User: Which surface of ADP-ribose pyrophosphatase does this antibody Fv cover? These are the starting sequences.

Target: MIYDDDQEICNGEVCFVLIKRKNEPYKDFWALPGGFVEYGETVEAAASREAKEETGLEIDLKDLIGVYSNPERDPRGHTVSVVFLAHKSSGKLTADTDAEDAQYFSIPEMLELDLAFDHRQIIEEGLKIFNKYNE

Starting Fv: VH: EVQLVQSGAEVKKPGASVKVSCKASGYSFARHIIHWVRQAPGQGLEWIGGIHPSVGYTFYRRKFQGRVTMTADTSTSTVYMELSSLRSEDTAVYYCARFPEQKFYFLYWGQGTLVTVSS VL: DVQVTQSPSSLSASVGDRVTITCRSSESLLWVDGKYLLSWYLHKPGKAPQLLIYEASYRASGVPDRFSGSGSGTDFTLTISSLQPEDFATYYCQQSANANYTFGQGTKVEIK

Predicted structure:
Amino acid sequence: MIYDDDQEICNGEVCFVLIKRKNEPYKDFWALPGGFVEYGETVEAAASREAKEETGLEIDLKDLIGVYSNPERDPRGHTVSVVFLAHKSSGKLTADTDAEDAQYFSIPEMLELDLAFDHRQIIEEGLKIFNKYNE
Amino acid sequence: EVQLVQSGAEVKKPGASVKVSCKASGYSFARHIIHWVRQAPGQGLEWIGGIHPSVGYTFYRRKFQGRVTMTADTSTSTVYMELSSLRSEDTAVYYCARFPEQKFYFLYWGQGTLVTVSS
Amino acid sequence: DVQVTQSPSSLSASVGDRVTITCRSSESLLWVDGKYLLSWYLHKPGKAPQLLIYEASYRASGVPDRFSGSGSGTDFTLTISSLQPEDFATYYCQQSANANYTFGQGTKVEIK
Repeated sequence: MIYDDDQEICNGEVCFVLIKRKNEPYKDFWALPGGFVEYGETVEAAASREAKEETGLEIDLKDLIGVYSNPERDPRGHTVSVVFLAHKSSGKLTADTDAEDAQYFSIPEMLELDLAFDHRQIIEEGLKIFNKYNE
Repeated sequence: EVQLVQSGAEVKKPGASVKVSCKASGYSFARHIIHWVRQAPGQGLEWIGGIHPSVGYTFYRRKFQGRVTMTADTSTSTVYMELSSLRSEDTAVYYCARFPEQKFYFLYWGQGTLVTVSS
Repeated sequence: DVQVTQSPSSLSASVGDRVTITCRSSESLLWVDGKYLLSWYLHKPGKAPQLLIYEASYRASGVPDRFSGSGSGTDFTLTISSLQPEDFATYYCQQSANANYTFGQGTKVEIK
């Protein structure tokens, strides 16, 4: 879950990165950037690698939001997601070839989107953690 | 069915505060932003701000920043809007309102609460 | 912040007239789903505002066919094809393309 606070990009507010899904399941839904951990890779390294692959952004991991393991969360099979709060450190937002689009959203906008999988729950929980750091 | 029921009319003096309630029913209260919109006599509609109850995220129009506070009580499915340092131009009907799921238009409205600020 | 401006501020019309109200925004109202997030509301004294048109051109449930919306980018129009006695009210456009949800100043439609 990647946020940016650059005044030119985010108009003096915080904004978050979402990816528009290209393929089923949840084609055309918005989702958090991410992907599968590769064999021999830490979850932290996977998060940073997938962020760069999907968004073109370098990120600083700030906190663990949680582990999401409901057996029914992904219709493709039983998946477990480890989700981090991250700040964009550098780069220009660019969608990967596997994503239809990548965009910044304000918090109210993000909460009203068509969100894939259990990503609404993840975003709501992540925003509670984010709000603690920015109160 | 979605319903938004507001507290009754208020009369306040300049410099006081007012707290208007909006009780929600017919949907998952914690998951949807409640917005506030007002209309002063002879004026147009004006968006004030909103609150997401479960996240506790609030966002206010800059004009009201520092004077408005929104809170939510999930146990009673009620949102509160408090406006402080009242002025005569704050005399208005205050509405709570909500978007339908995954949309961005005010479909659901409370009945309105008249707040009168007079010396 | 995105500003929206209506024209005219008021108008007088007779029952049966065709009425046209315009709304212009300071920025494109194009949303990421390809829709224009501009809504039209009807407001009468003592009542809550009523949604007429959403996403520039879609009629809300229960809204008569005489109401139509059109436009794209920054320029939008509400049309009432044949004005009825119950249509004398104030009409507002409102943008949702960013999270400040700005209303136009309103257009009062009065009986001639």

Model: It covers two helices and the neighboring loop and strands. On the target, one helix carries I107, P108, E109, L111 and E112 and leads into a loop with L113 and D114. The other presents R120, E124, L127 and K128, while the strands contribute W30, Q103 and F105. Every structure and binding outcome here is computed, not measured.

Numbering runs sequentially along each chain, without an antibody scheme. Each design is compared with the baseline, meaning the best design so far.

User: What does heavy P100→Y do?

Model: Heavy P100, in CDR-H3, only grazes the target's E112. The swap is predicted to destabilize the complex severely, so proline stays. No reliable pose emerges to show what tyrosine touches. Since proline restricts the backbone, its value may lie in shaping the loop.

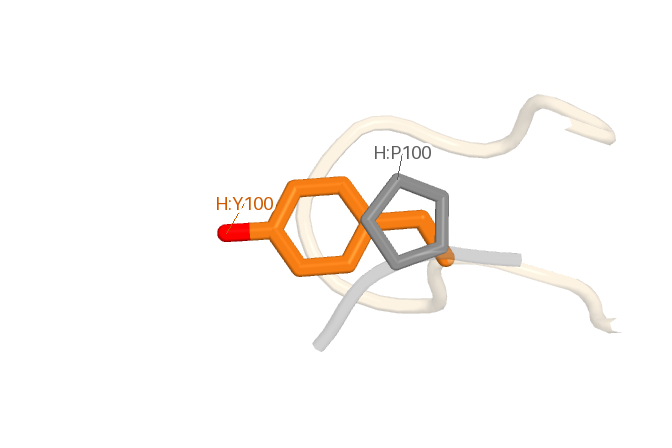
Heavy P100→Y is laid onto the baseline pose, old side chain gray and new one orange, with no target residue (blue in other close-ups) near enough to draw. Only one of the repeated predictions is pictured each time, with dashes for its possible hydrogen bonds; the description keeps to bonds found in a majority of the models.

User: And heavy Q102→I, in the same loop?

Model: Heavy Q102 rests against the target's D114 and hydrogen-bonds to it. With isoleucine, predicted binding is much weaker, and the baseline stands. The new contacts are uncertain, but a greasy side chain that branches beside the backbone may fit poorly against this acidic loop.

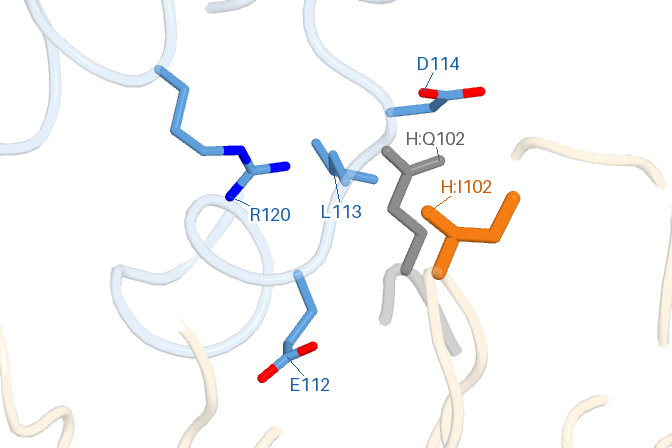
Heavy Q102→I is shown with target E112, L113, D114 and R120.

User: How does heavy H52→W fare?

Model: Heavy H52, in CDR-H2, leans on the target's L111. Tryptophan is computed to be highly unfavorable and is not kept. The Fv cannot be placed with confidence, possibly because the double ring is too broad for the space between the target's helices.

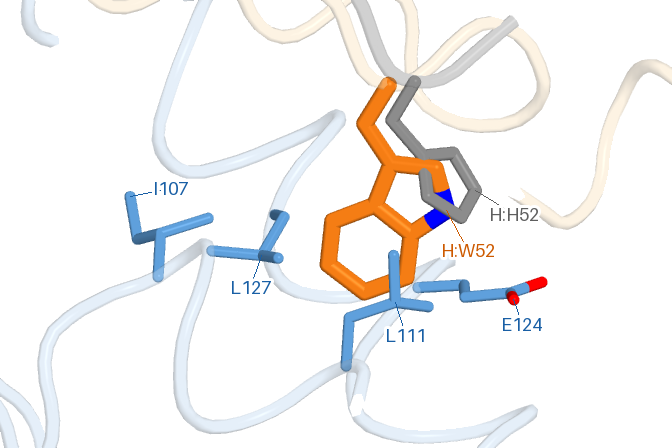
Heavy H52→W appears beside target I107, L111, E124 and L127.

User: What about heavy P100→R + light V32→L + light A97→Y?

Model: Heavy P100 and light A97 just brush the target's E112 and E109, respectively. Light V32, in CDR-L1, nestles against the target's W30, Q103 and F105. The combination is expected to hurt badly and is dropped. It yields no dependable pose, and no single swap can be blamed, although this design again removes the CDR-H3 proline.

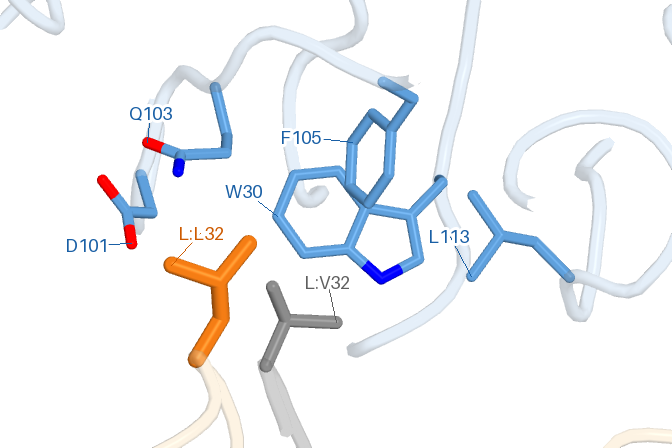
Light V32→L is drawn with target W30, D101, Q103, F105 and L113.

User: Suppose the only swap is light V32→P.

Model: That replaces the same valine lying on the target's W30, Q103 and F105. It is expected to reduce affinity sharply, so valine remains. The pose is too uncertain to interpret. Proline lacks a backbone NH and allows few conformations, so it may distort CDR-L1 where it meets the aromatic patch.

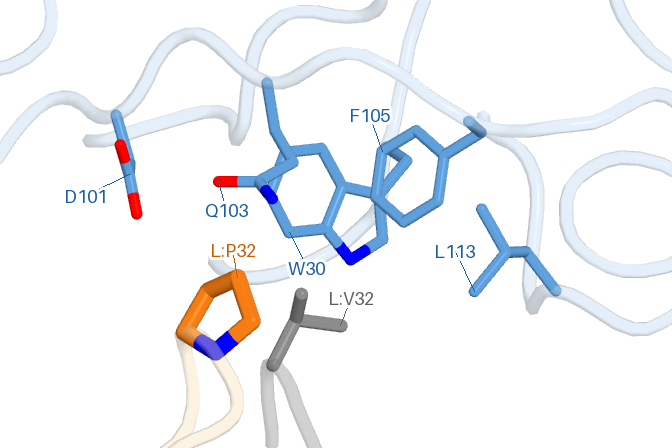
Light V32→P is shown near target W30, D101, Q103, F105 and L113.

User: What happens with light A99→Q?

Model: Light A99, in CDR-L3, touches the target's P108. Predicted binding is essentially unchanged, and the baseline keeps alanine. Glutamine lies against the target's E13 and S106 instead, which suggests an even trade of contacts at a position with some room.

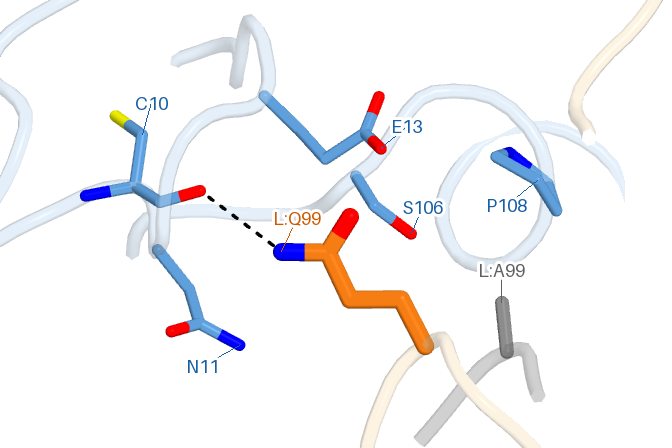
Light A99→Q appears with target C10, N11, E13, S106 and P108.

User: How about heavy F59→Y + heavy F99→L + heavy Q102→R?

Model: Heavy F59, in CDR-H2, covers the target's P108. In CDR-H3, F99 lies against the target's E112, and Q102 hydrogen-bonds to its D114. Together these swaps are predicted to destabilize the complex greatly, and none is retained. Without a trustworthy pose, contacts cannot explain the loss or separate the three effects.

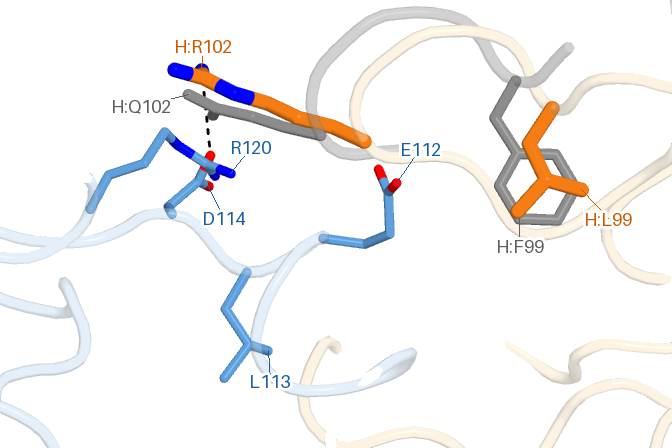
Heavy Q102→R + heavy F99→L are drawn with target E112, L113, D114 and R120.

User: What is the prediction for heavy S54→T?

Model: Heavy S54, in CDR-H2, makes only glancing contact with the target's E124 and K128. Threonine is computed to be strongly unfavorable, so serine stays. No clear binding arrangement emerges. The extra methyl group might crowd the turn or change its conformation, a reminder that a conservative swap need not be harmless.

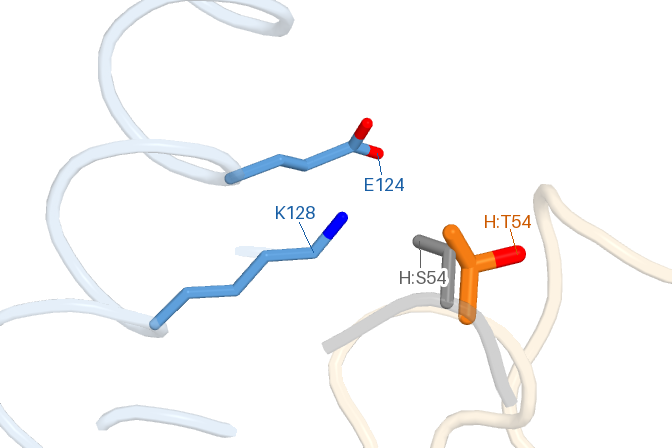
Heavy S54→T is shown beside target E124 and K128.

User: And heavy H52→Y?

Model: The histidine, as before, sits against the target's L111. Predicted binding is much stronger with tyrosine, and this design becomes the baseline.

Heavy Y52 keeps that contact, rests against the target's E124, and hydrogen-bonds to both R120 and E124. Nearby, heavy S54 gains a hydrogen bond to target E124 and heavy I33 meets target E112, though heavy V55 loses touch with target L127. Tyrosine probably suits this spot because its ring covers the leucine on one helix while its hydroxyl, able to donate and accept hydrogen bonds, reaches charged groups on the other. Histidine is shorter, and tryptophan has no such tip.

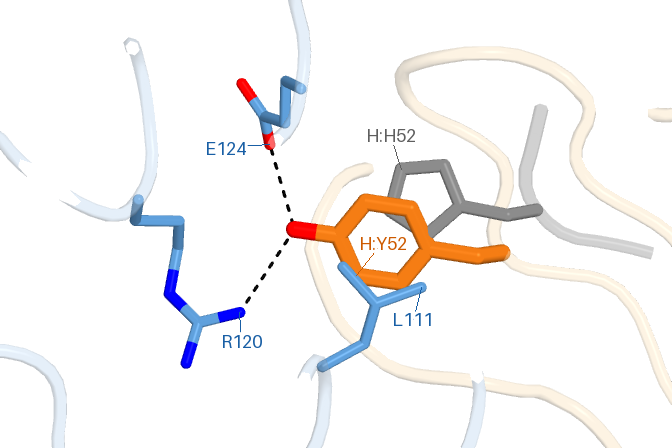
Heavy H52→Y appears with target L111, R120 and E124.

User: What does light W31→R do to this baseline?

Model: Light W31, in CDR-L1, lies across the target's F105 and E109. Arginine is expected to reduce affinity, so tryptophan is kept.

The arginine only skims the target's Q103 and F105, and light V32 comes away from target W30. There are gains elsewhere: heavy Q102 forms a backbone hydrogen bond with target E112, and heavy F104 reaches target E109 and L113. They apparently do not make up for the broad aromatic surface, and the positive charge forms no salt bridge with the target's E109.

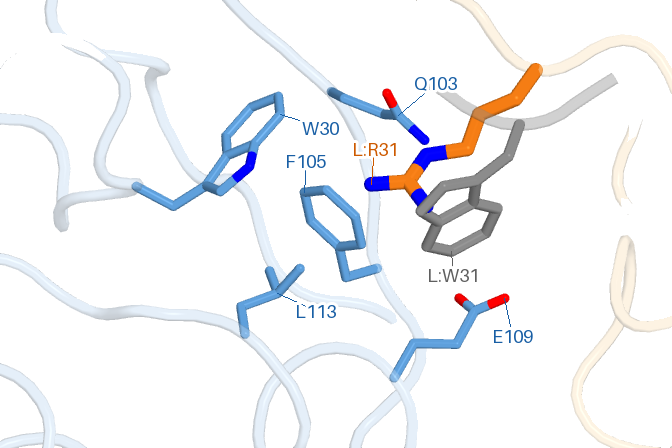
Light W31→R is drawn with target W30, Q103, F105, E109 and L113.

User: How does heavy F99→S compare?

Model: The ring of heavy F99 presses against the target's E112. Serine is expected to hurt considerably, and the baseline holds. It makes no lasting target contact, and the hydrogen bond from heavy Y52 to target R120 disappears. The phenylalanine likely fills space beside the glutamate and helps keep neighboring contacts aligned.

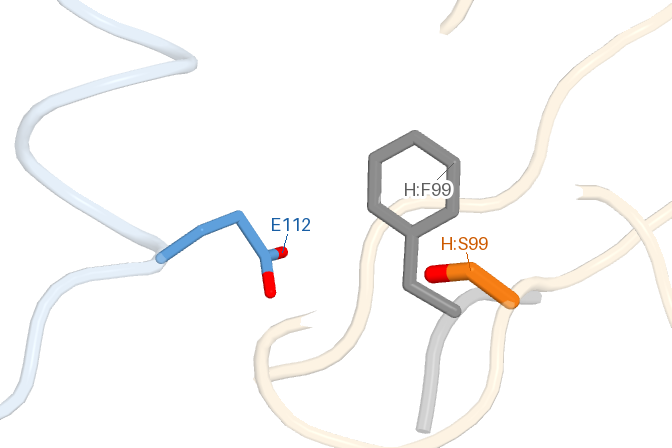
Heavy F99→S is shown next to target E112.

User: What about heavy R31→T + heavy V55→I + heavy E101→Q?

Model: Heavy R31, in CDR-H1, forms a salt bridge with the target's E124 but also lies against its like-charged R120. Heavy V55, in CDR-H2, touches target E124 and K128, while heavy E101, in CDR-H3, has no consistent partner. The set is predicted to stabilize the complex, and all three swaps enter the baseline.

Heavy T31 gives up the salt bridge but still touches target R120. Heavy I55 adds target L127 to valine's contacts, and heavy Q101 hydrogen-bonds to target D114. Heavy Q102 also gains a backbone hydrogen bond with target E112, and both it and heavy F104 meet target L113. Removing like charges near the target's R120 and D114 may ease repulsion, and the longer isoleucine may bury more nonpolar surface, but no swap can be credited alone.

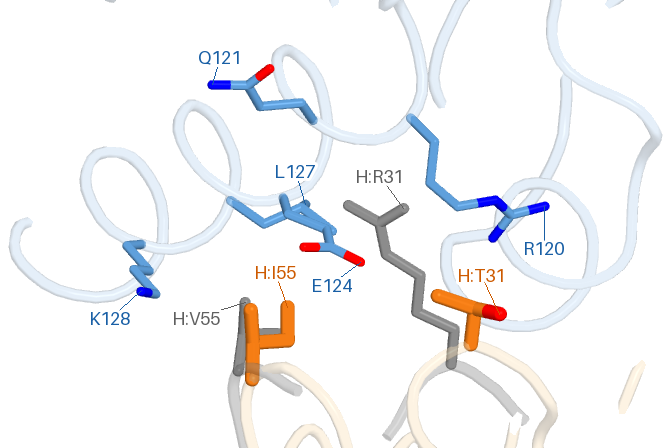
Heavy V55→I + heavy R31→T appear with target R120, Q121, E124, L127 and K128.

User: And heavy T31→W + heavy I55→R + light N98→A?

Model: Heavy T31 contacts the target's R120, and heavy I55 lies along its E124, L127 and K128. Light N98, in CDR-L3, hardly reaches target E109. This design is computed to be very unfavorable and is set aside. Its placement is unresolved. Tryptophan could crowd the target's R120, or arginine could repel its K128, but the light chain swap cannot be ruled out.

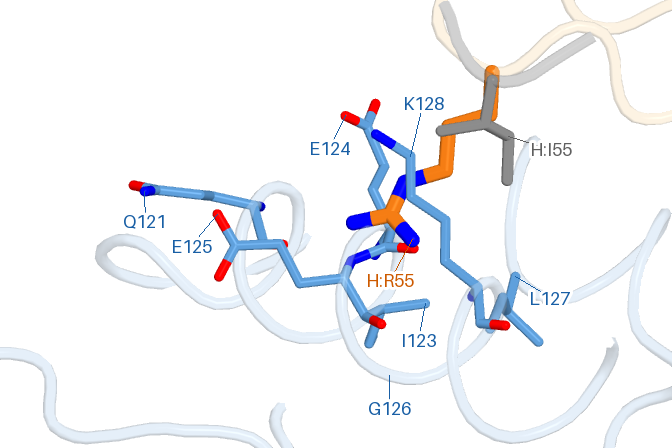
Heavy I55→R is laid onto the baseline pose beside target residues including E124, L127 and K128.

User: What happens with heavy Y52→M?

Model: Heavy Y52 rests on the target's L111 and E124 and hydrogen-bonds to its R120 and E124. With methionine, predicted binding is far weaker, so tyrosine stays.

Methionine retains only the L111 contact. Heavy T31 also leaves target R120, and the hydrogen bonds from heavy Q101 to target D114 and from heavy Q102 to target E112 are lost. Nonpolar contact alone therefore seems insufficient here, and the tyrosine may help seat all three heavy chain loops.

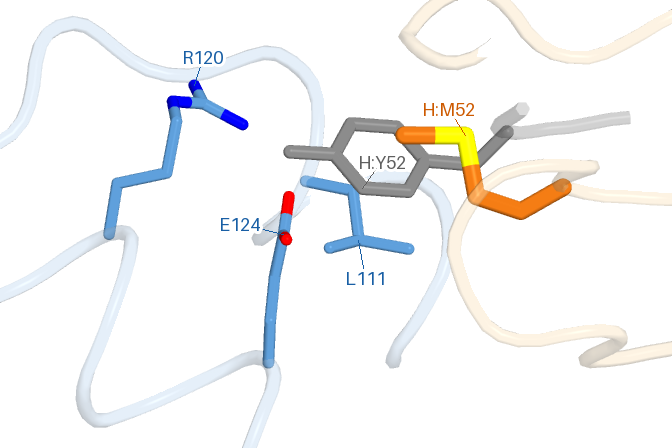
Heavy Y52→M is drawn with target L111, R120 and E124.

User: How does heavy Q102→G fare?

Model: In this baseline, heavy Q102 lies against the target's L113 and D114, hydrogen-bonds to the backbone of D114, and pairs its own backbone with that of target E112. Glycine is expected to enhance affinity and joins the baseline.

The side-chain contacts go, but the backbone bond to target E112 remains, and heavy Q101 gains a hydrogen bond to the backbone of target L113. A small, flexible residue probably lets CDR-H3 settle against the target's loop. That would also fit the poor predictions for isoleucine and for the combination containing arginine, although both come from an earlier baseline.

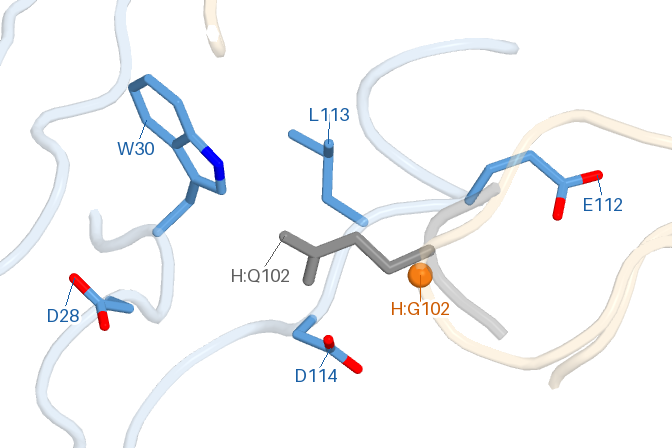
Heavy Q102→G is shown with target D28, W30, E112, L113 and D114.

User: Which design ranks highest overall?

Model: It is the one carrying heavy R31→T + heavy H52→Y + heavy V55→I + heavy E101→Q + heavy Q102→G, with the light chain unchanged. Its predicted binding is much stronger than that of the starting Fv, and its interface is modelled with confidence.

Its sequence is: VH: EVQLVQSGAEVKKPGASVKVSCKASGYSFATHIIHWVRQAPGQGLEWIGGIYPSIGYTFYRRKFQGRVTMTADTSTSTVYMELSSLRSEDTAVYYCARFPQGKFYFLYWGQGTLVTVSS VL: DVQVTQSPSSLSASVGDRVTITCRSSESLLWVDGKYLLSWYLHKPGKAPQLLIYEASYRASGVPDRFSGSGSGTDFTLTISSLQPEDFATYYCQQSANANYTFGQGTKVEIK

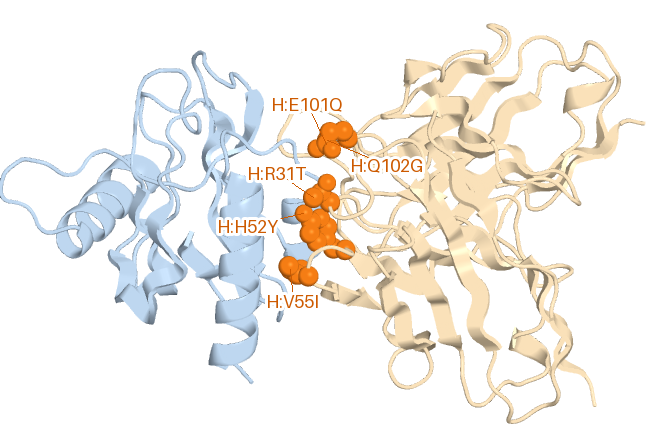
The whole final complex shows the target in pale blue and the Fv in pale orange, with side chains that differ from the start as orange spheres.

User: So what does this target want from a binder?

Model: The predictions favor tyrosine at heavy 52, joining the target's L111 to its R120 and E124 through a ring and a hydroxyl. Beside it, they favor a small serine at heavy 54, which also bonds to E124. Neutral threonine at heavy 31, nonpolar isoleucine at heavy 55 and an uncharged amide at heavy 101 are supported as a group, facing the target's R120, L127 and D114, respectively.

In CDR-H3, the preferred pattern is an aromatic ring at heavy 99, proline at 100 and glycine at 102, whose backbone pairs with that of target E112. Heavy H35 and F104 also contact that glutamate, while heavy I33, Y57 and F59 surround target P108, though none of these five is varied alone. Light W31 and V32 supply nonpolar cover around target F105, and light 99 tolerates either alanine or glutamine.

The predictions argue against tryptophan or methionine at heavy 52, branching next to the backbone at heavy 54 or 102, and proline at light 32. They also disfavor giving up the rings of heavy F99 or light W31, or putting a bulky residue in place of heavy P100, even though it scarcely touches the target.